# Designing a nanobody against the methyltransferase RsmD

A proline stands out at this site, its rigid, nonpolar ring set in a loop beside a helix. It belongs to our target, RsmD, a bacterial enzyme that methylates guanine 966 of 16S rRNA. Every structure and binding effect here is a computed prediction, not a measurement.

Target sequence: MRITSGQYRGRVLEGPKSDKVRPTSDKVRQAIFNILNHGAKPLDGASVLDLFCGTGGLGIEALSNGASAVHFVDMDTSLIRKNIDKLGIGDEAQVTRKDVLKFHTPKTYDFIFMDPPYHMELAHKTLEHLQSLGVMKPDSLLIVETEKEAKLPPSFKIIQEKIYGDIKVSFLEQDQ

Starting nanobody: EVQLVESGGGLVQAGGSLRLSCVASGILLERGPTAWYRQPPGNERDWVATIYKTILKYADSVKGRFTVSRDNAKNTLYLQMNSLEPEDTATYYCWDSSEQIWGQGTLVTVSS

Residues are numbered sequentially along each chain, not by an antibody scheme. That proline is Pro106, and the nanobody meets it with Tyr37, Trp95 and Trp102. The nanobody's framework also reaches target Lys102 and His104, while CDR1 and CDR2 face the helix ending at target Leu133. Each variant is built on the current lead and compared with it.

## 1. Lys57 to Asp

Problem: In CDR2, Lys57 hydrogen-bonds to the target's His129 and Ser132. Does swapping it for Asp make a better predicted binder?

Solution: Yes, it does, and this variant becomes the current lead. Asp57 gives up those partners and hydrogen-bonds to target His104. A short, negative side chain probably suits a loop bearing histidine and lysines better than another positive charge does.

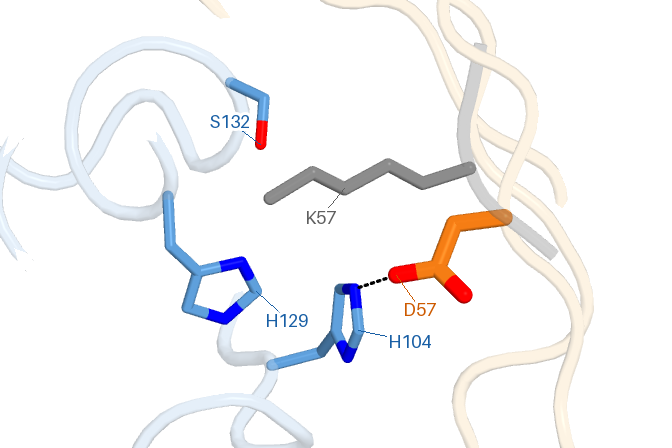
Lys57 to Asp near target His104, His129 and Ser132, with the old side chain gray, the new one orange and target residues blue. Each close-up shows one of several predicted models, with close polar atoms joined by dashes; only those that persist from model to model count as bonds in the text.

## 2. Leu56 to Thr

Problem: Leu56, also in CDR2, has no lasting contact with the target. Would you keep the Thr variant or drop it?

Solution: Either way; predicted binding hardly shifts, so the lead stands. Thr56 finds no partner either, which likely explains the indifference.

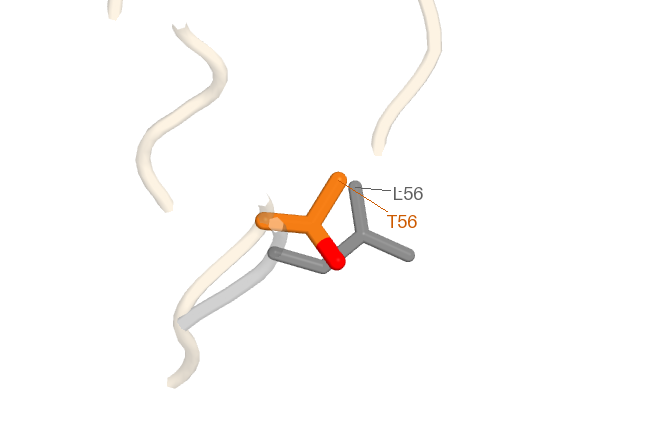
Leu56 to Thr, with no target residue close enough to draw.

## 3. Ser97 to Asn

Problem: Ser97 in CDR3 just grazes target Gly134. I would appreciate your view: does Asn help the modelled binder stick?

Solution: No, it makes predicted binding worse, and Ser stays. The variant has no reliable placement on the target, so contacts cannot tell us why.

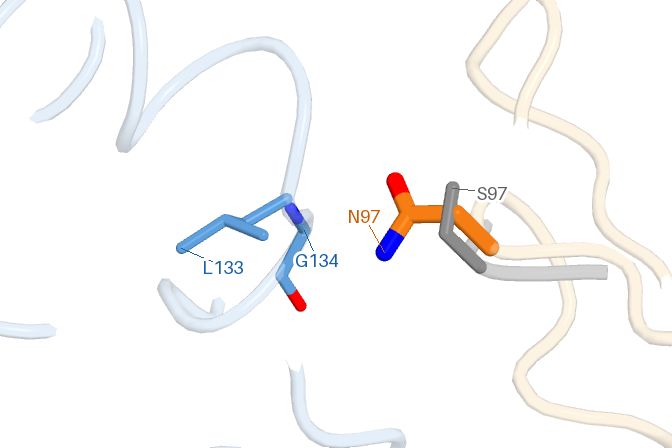
Ser97 to Asn beside target Leu133 and Gly134.

## 4. Tyr52 to Leu

Problem: Tyr52 in CDR2 lies against Gln131 and Ser132 on the target helix. Does Leu make this a better binder in the model?

Solution: No, a far worse one, and we retain Tyr. The binding position becomes uncertain. Perhaps branched leucine cannot replace the flat face that tyrosine lays along the helix.

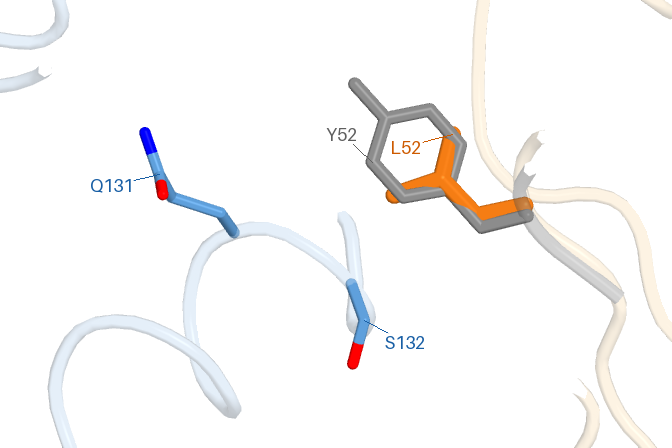
Tyr52 to Leu beside target Gln131 and Ser132.

## 5. Gln100 to Met

Problem: Gln100 in CDR3 rests against target Thr108. Would you keep the Met variant or drop it?

Solution: Drop it; predicted binding suffers, and no dependable arrangement emerges. Methionine has a similar reach but lacks the amide, so polarity may matter here.

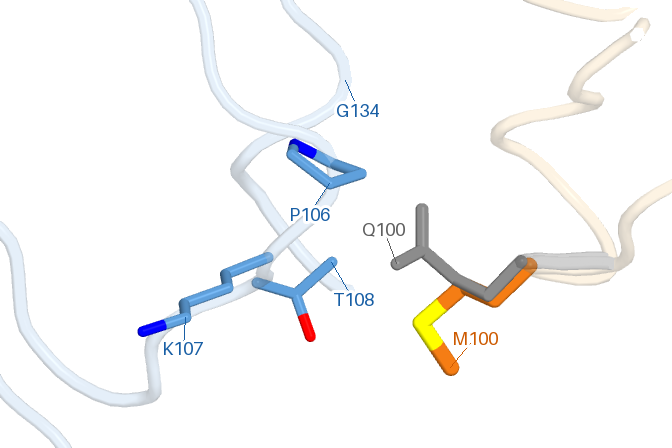
Gln100 to Met near target Pro106, Lys107, Thr108 and Gly134.

## 6. Ser97 to Asp

Problem: Return to Ser97 and its faint touch on target Gly134. In your view, does Asp improve the expected hold?

Solution: No, predicted binding is far worse, and the swap is discarded. The model cannot place this variant with confidence. One possibility is that a carboxylate is repelled by the backbone carbonyls at the end of the target helix.

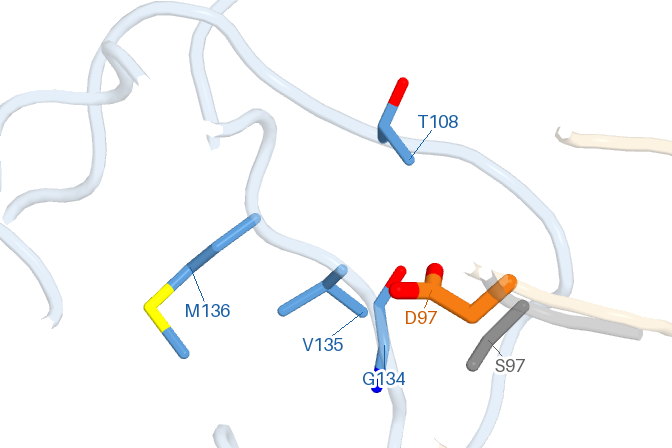
Ser97 to Asp near target Thr108, Gly134, Val135 and Met136.

## 7. Gln100 to Leu

Problem: Gln100 still leans on target Thr108. Does Leu make a better predicted binder?

Solution: No, a worse one, so Gln remains. Leu100 preserves the contact with Thr108, so touching it is apparently not enough. Leu and Met both lack the amide, which suggests that this position benefits from hydrogen bonding.

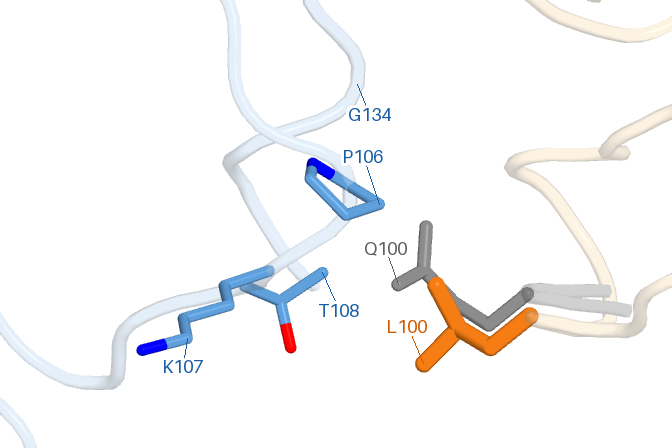
Gln100 to Leu near target Pro106, Lys107, Thr108 and Gly134.

## 8. Pro33 to Glu

Problem: Pro33 in CDR1 nestles against target Ser132 and Leu133. Would you keep the Glu variant or drop it?

Solution: Drop it; predicted binding suffers badly. No trustworthy structure of the complex results, but a long, charged side chain plausibly fits poorly so close to the helix end.

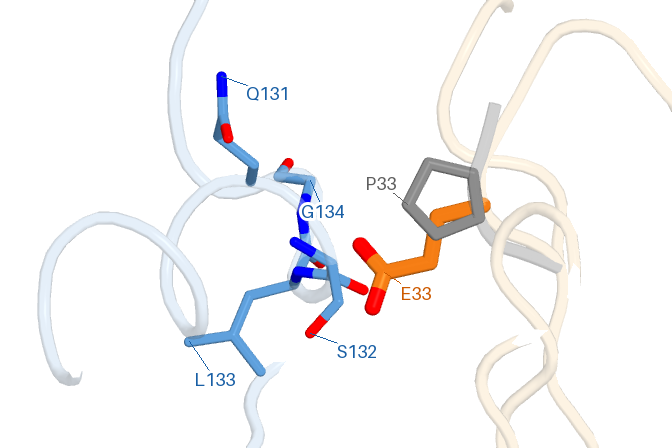
Pro33 to Glu, laid onto the earlier design's pose, near target Gln131, Ser132, Leu133 and Gly134.

## 9. Ile55 to Arg, Trp95 to Phe and Ser97 to His

Problem: Ile55 in CDR2 has no regular partner. In CDR3, Trp95 sits against target Pro106 and Ser97 brushes target Gly134. What do you think: do Arg55, Phe95 and His97 together help the modelled binder stick?

Solution: Yes, predicted binding improves greatly, and all three enter the current lead. Arg55 skims the target's Glu128, Gln131 and Ser132, while Phe95 maintains an aromatic contact with Pro106. His97 settles against Gly134 and hydrogen-bonds to the backbone of target Leu133. That bond is a tempting explanation, but this variant alone cannot divide the credit.

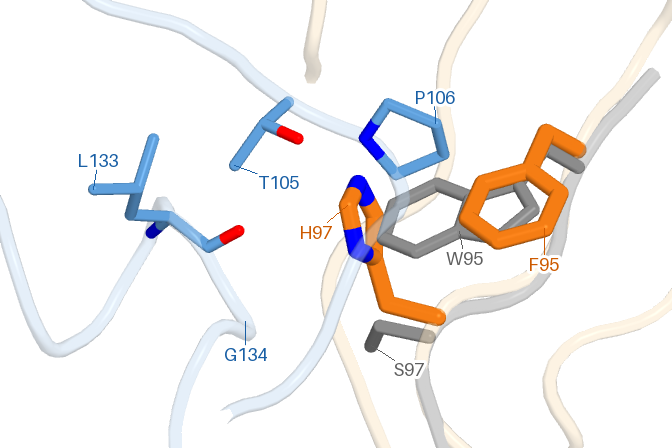
Ser97 to His and Trp95 to Phe near target Thr105, Pro106, Leu133 and Gly134.

## 10. Tyr52 to Trp

Problem: Tyr52 covers target Gln131 and Ser132. Does Trp make this a better binder in the model?

Solution: No, a worse one, and Tyr stays. Trp52 still touches Ser132 and hydrogen-bonds to the backbone of Gln131. The loss is milder than with Leu in the earlier lead, suggesting that a ring helps but that tyrosine's shape fits better.

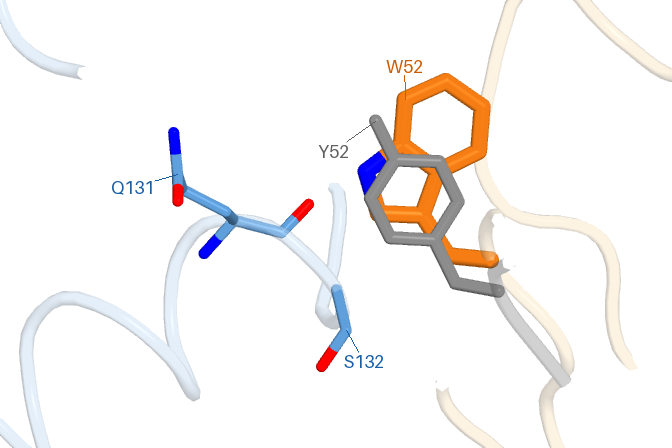
Tyr52 to Trp beside target Gln131 and Ser132.

## 11. His97 to Ser

Problem: His97 bonds to the backbone of target Leu133 and lies against Gly134. Would you keep or drop a variant that restores Ser?

Solution: Drop it; predicted binding falls sharply. Ser97 only skims those residues, and a new hydrogen bond from binder Arg55 to target Ser132 does not compensate. This isolates His97 as important to the current lead, probably because it spans a gap that serine cannot. The separate worth of Arg55 and Phe95 remains unknown.

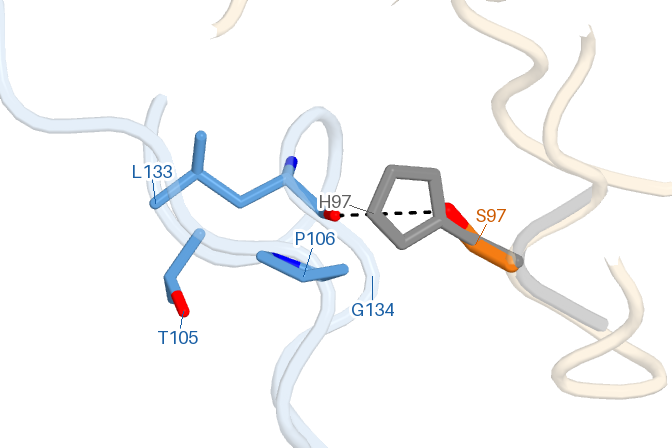
His97 to Ser near target Thr105, Pro106, Leu133 and Gly134.

## 12. Pro33 to Thr

Problem: In the current lead, Pro33 touches target Ser132. I would value your opinion: does Thr strengthen the expected hold?

Solution: Yes, it improves predicted binding, and we carry Thr33 forward. It hydrogen-bonds to the backbone of Ser132. Elsewhere, binder Arg55 now rests on target Gln131, and binder His97 reaches target Pro106. Threonine likely suits this spot because it stays compact while offering a hydrogen-bond donor, which proline lacks.

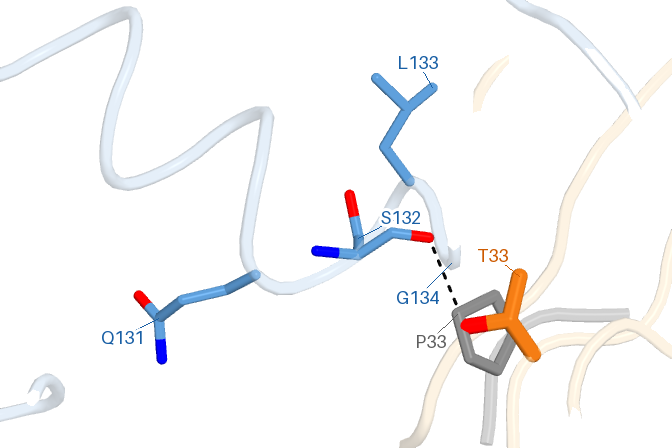
Pro33 to Thr near target Gln131, Ser132, Leu133 and Gly134.

## 13. Thr50 to Ser, Tyr52 to Asp and His97 to Tyr

Problem: Thr50 in CDR2 lightly touches the target's His104 and Ser132, Tyr52 meets its Gln131 and Ser132, and His97 meets its Pro106 and Gly134. Do Ser50, Asp52 and Tyr97 make a better predicted binder?

Solution: No, a far worse one, and none is adopted. There is no credible placement to inspect. Replacing both Tyr52 and His97 is a likely cause, although no single swap can be blamed.

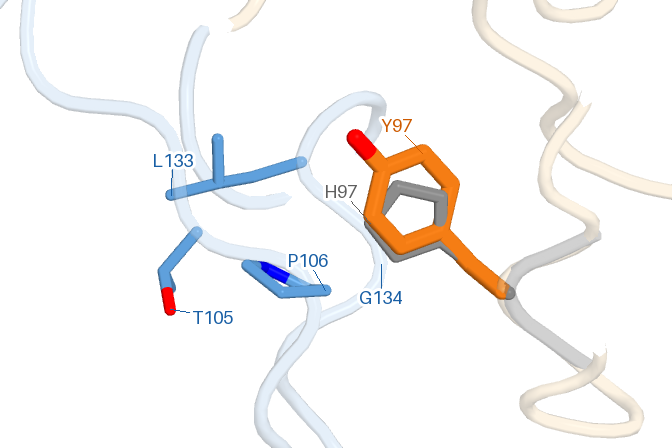
His97 to Tyr, laid onto the earlier design's pose, near target Thr105, Pro106, Leu133 and Gly134.

## 14. Thr33 to Phe, Arg55 to Lys and Phe95 to Leu

Problem: Thr33 bonds to the backbone of target Ser132, Arg55 leans on target Gln131, and Phe95 meets target Pro106. Would you keep or drop the variant with Phe33, Lys55 and Leu95?

Solution: Drop it; predicted binding suffers heavily. Phe33 spreads over the target's Ser132, Leu133 and Gly134 without the hydrogen bond, Lys55 shifts to Ser132, and Leu95 stays on Pro106. Binder His97 gains a bond to the Pro106 backbone, but binder Tyr52 loses its contacts with the helix. The bulky Phe33 may push CDR2 away, though the three effects cannot be separated.

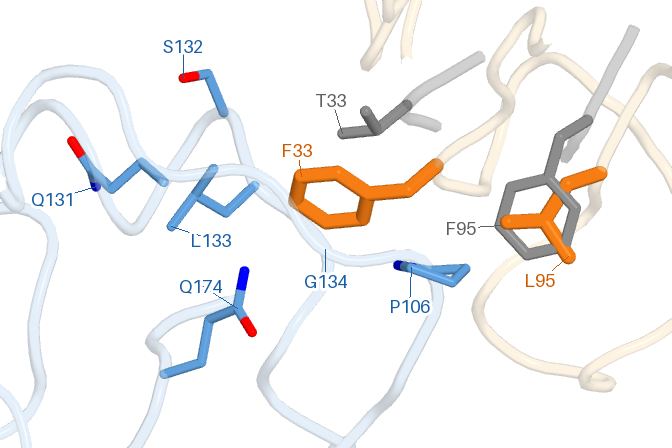
Thr33 to Phe and Phe95 to Leu near target Pro106, Gln131, Ser132, Leu133 and Gly134.

## 15. Thr33 to Met

Problem: Consider Thr33 alone, bonded to the backbone of target Ser132. Would you say Met helps the modelled binder stick?

Solution: No, predicted binding is far worse, so Thr stays. Met33 touches the target's Ser132, Leu133 and Gly134, but the hydrogen bond disappears and binder Arg55 slips off target Gln131. Taken with the Glu and Phe variants, this suggests that large side chains are unwelcome here.

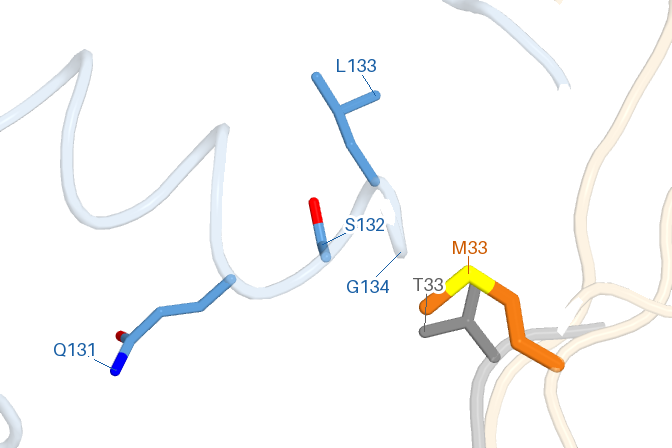
Thr33 to Met near target Gln131, Ser132, Leu133 and Gly134.

## 16. Glu99 to Tyr

Problem: Glu99 in CDR3 makes no consistent contact with the target. Does Tyr make a better predicted binder?

Solution: No, it is about the same, and the lead is unchanged. Tyr99 also stays clear of the target, so its chemistry probably matters little. Binder Arg55 loses its contact with target Gln131 at no evident cost.

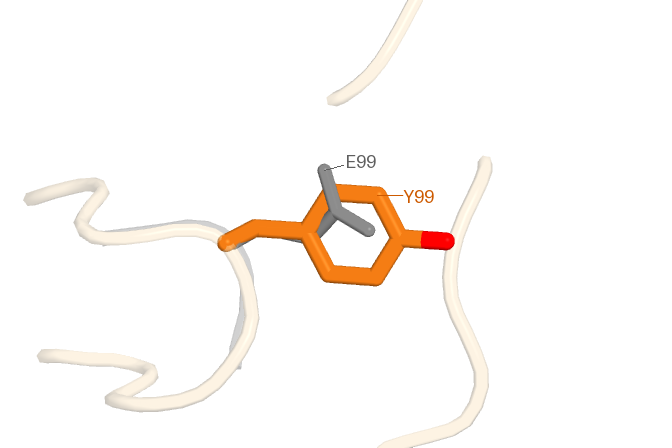
Glu99 to Tyr, with no target residue close enough to draw.

## 17. Tyr52 to Gln

Problem: Tyr52 lies along target Gln131 and Ser132. Would you keep the Gln variant or drop it?

Solution: Drop it; predicted binding is much poorer. Gln52 hydrogen-bonds to the backbone of Gln131, but the ring's contact is gone. Binder Thr33 also loses its bond to Ser132, and binder Arg55 leaves Gln131. Tyrosine seems to steady its neighbours, and as with Trp, a new backbone bond does not make up for losing it.

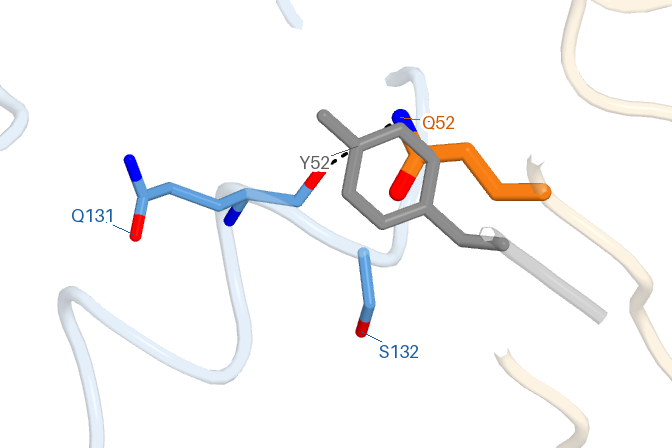
Tyr52 to Gln beside target Gln131 and Ser132.

## 18. Phe95 to Arg

Problem: Phe95 presses against target Pro106. I would welcome your judgment: does Arg tighten the expected hold?

Solution: No, it makes predicted binding far worse, and Phe stays. Arg95 still touches Pro106 and bonds to its backbone. Meanwhile, binder Arg55 trades target Gln131 for a bond to the Glu128 backbone, and binder Asp60 loses its salt bridge to target Lys102. A positive charge probably sits poorly among the rings around the proline, unsettling the wider interface.

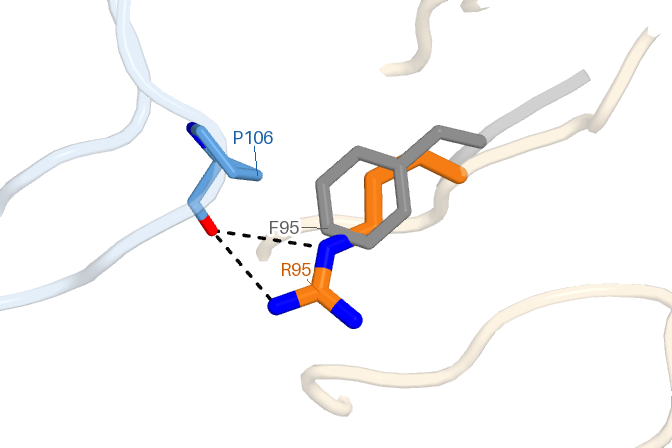
Phe95 to Arg beside target Pro106.

## What this target wants

The best design overall is variant 12, which carries Pro33 to Thr, Ile55 to Arg, Lys57 to Asp, Trp95 to Phe and Ser97 to His. Its predicted binding is far better than the starting nanobody's, with moderate confidence in the modelled interface.

Final nanobody: EVQLVESGGGLVQAGGSLRLSCVASGILLERGTTAWYRQPPGNERDWVATIYKTRLDYADSVKGRFTVSRDNAKNTLYLQMNSLEPEDTATYYCFDHSEQIWGQGTLVTVSS

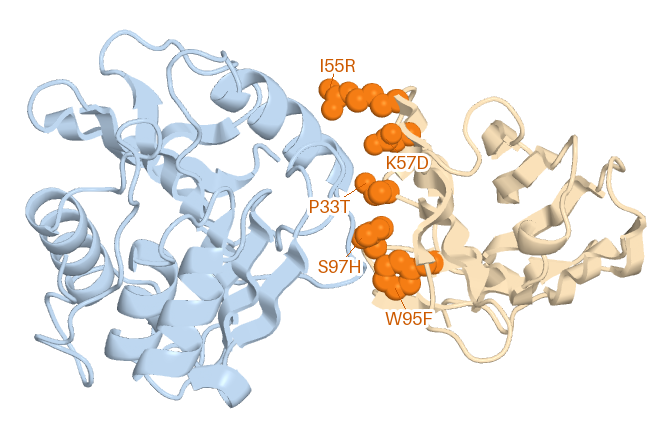
The final complex, with the target pale blue, the binder pale orange and the side chains that differ from the start as orange spheres.

Around target Pro106, the predictions favor rings: the binder's Phe95 joins its Tyr37 and Trp102, while His97 spans from the proline to target Gly134. Binder position 100 prefers polar Gln, which in the final model touches target Thr108 and bonds to the Pro106 backbone.

At the target helix, they favor a compact hydrogen-bond donor at binder position 33 and tyrosine at 52, with Arg55 alongside in a less certain role. Toward the target's His104 and Lys102, they favor Asp57, supported by the binder's Trp47 and Asp60, neither of which is varied here.

The predictions argue against large side chains at binder position 33, Leu, Gln or Trp at 52, Arg at 95, Ser, Asn or Asp at 97, and nonpolar replacements at 100. The swaps at 56 and 99 make little difference. Above all, an added hydrogen bond is no promise of better predicted binding when the swap disturbs the fit around it.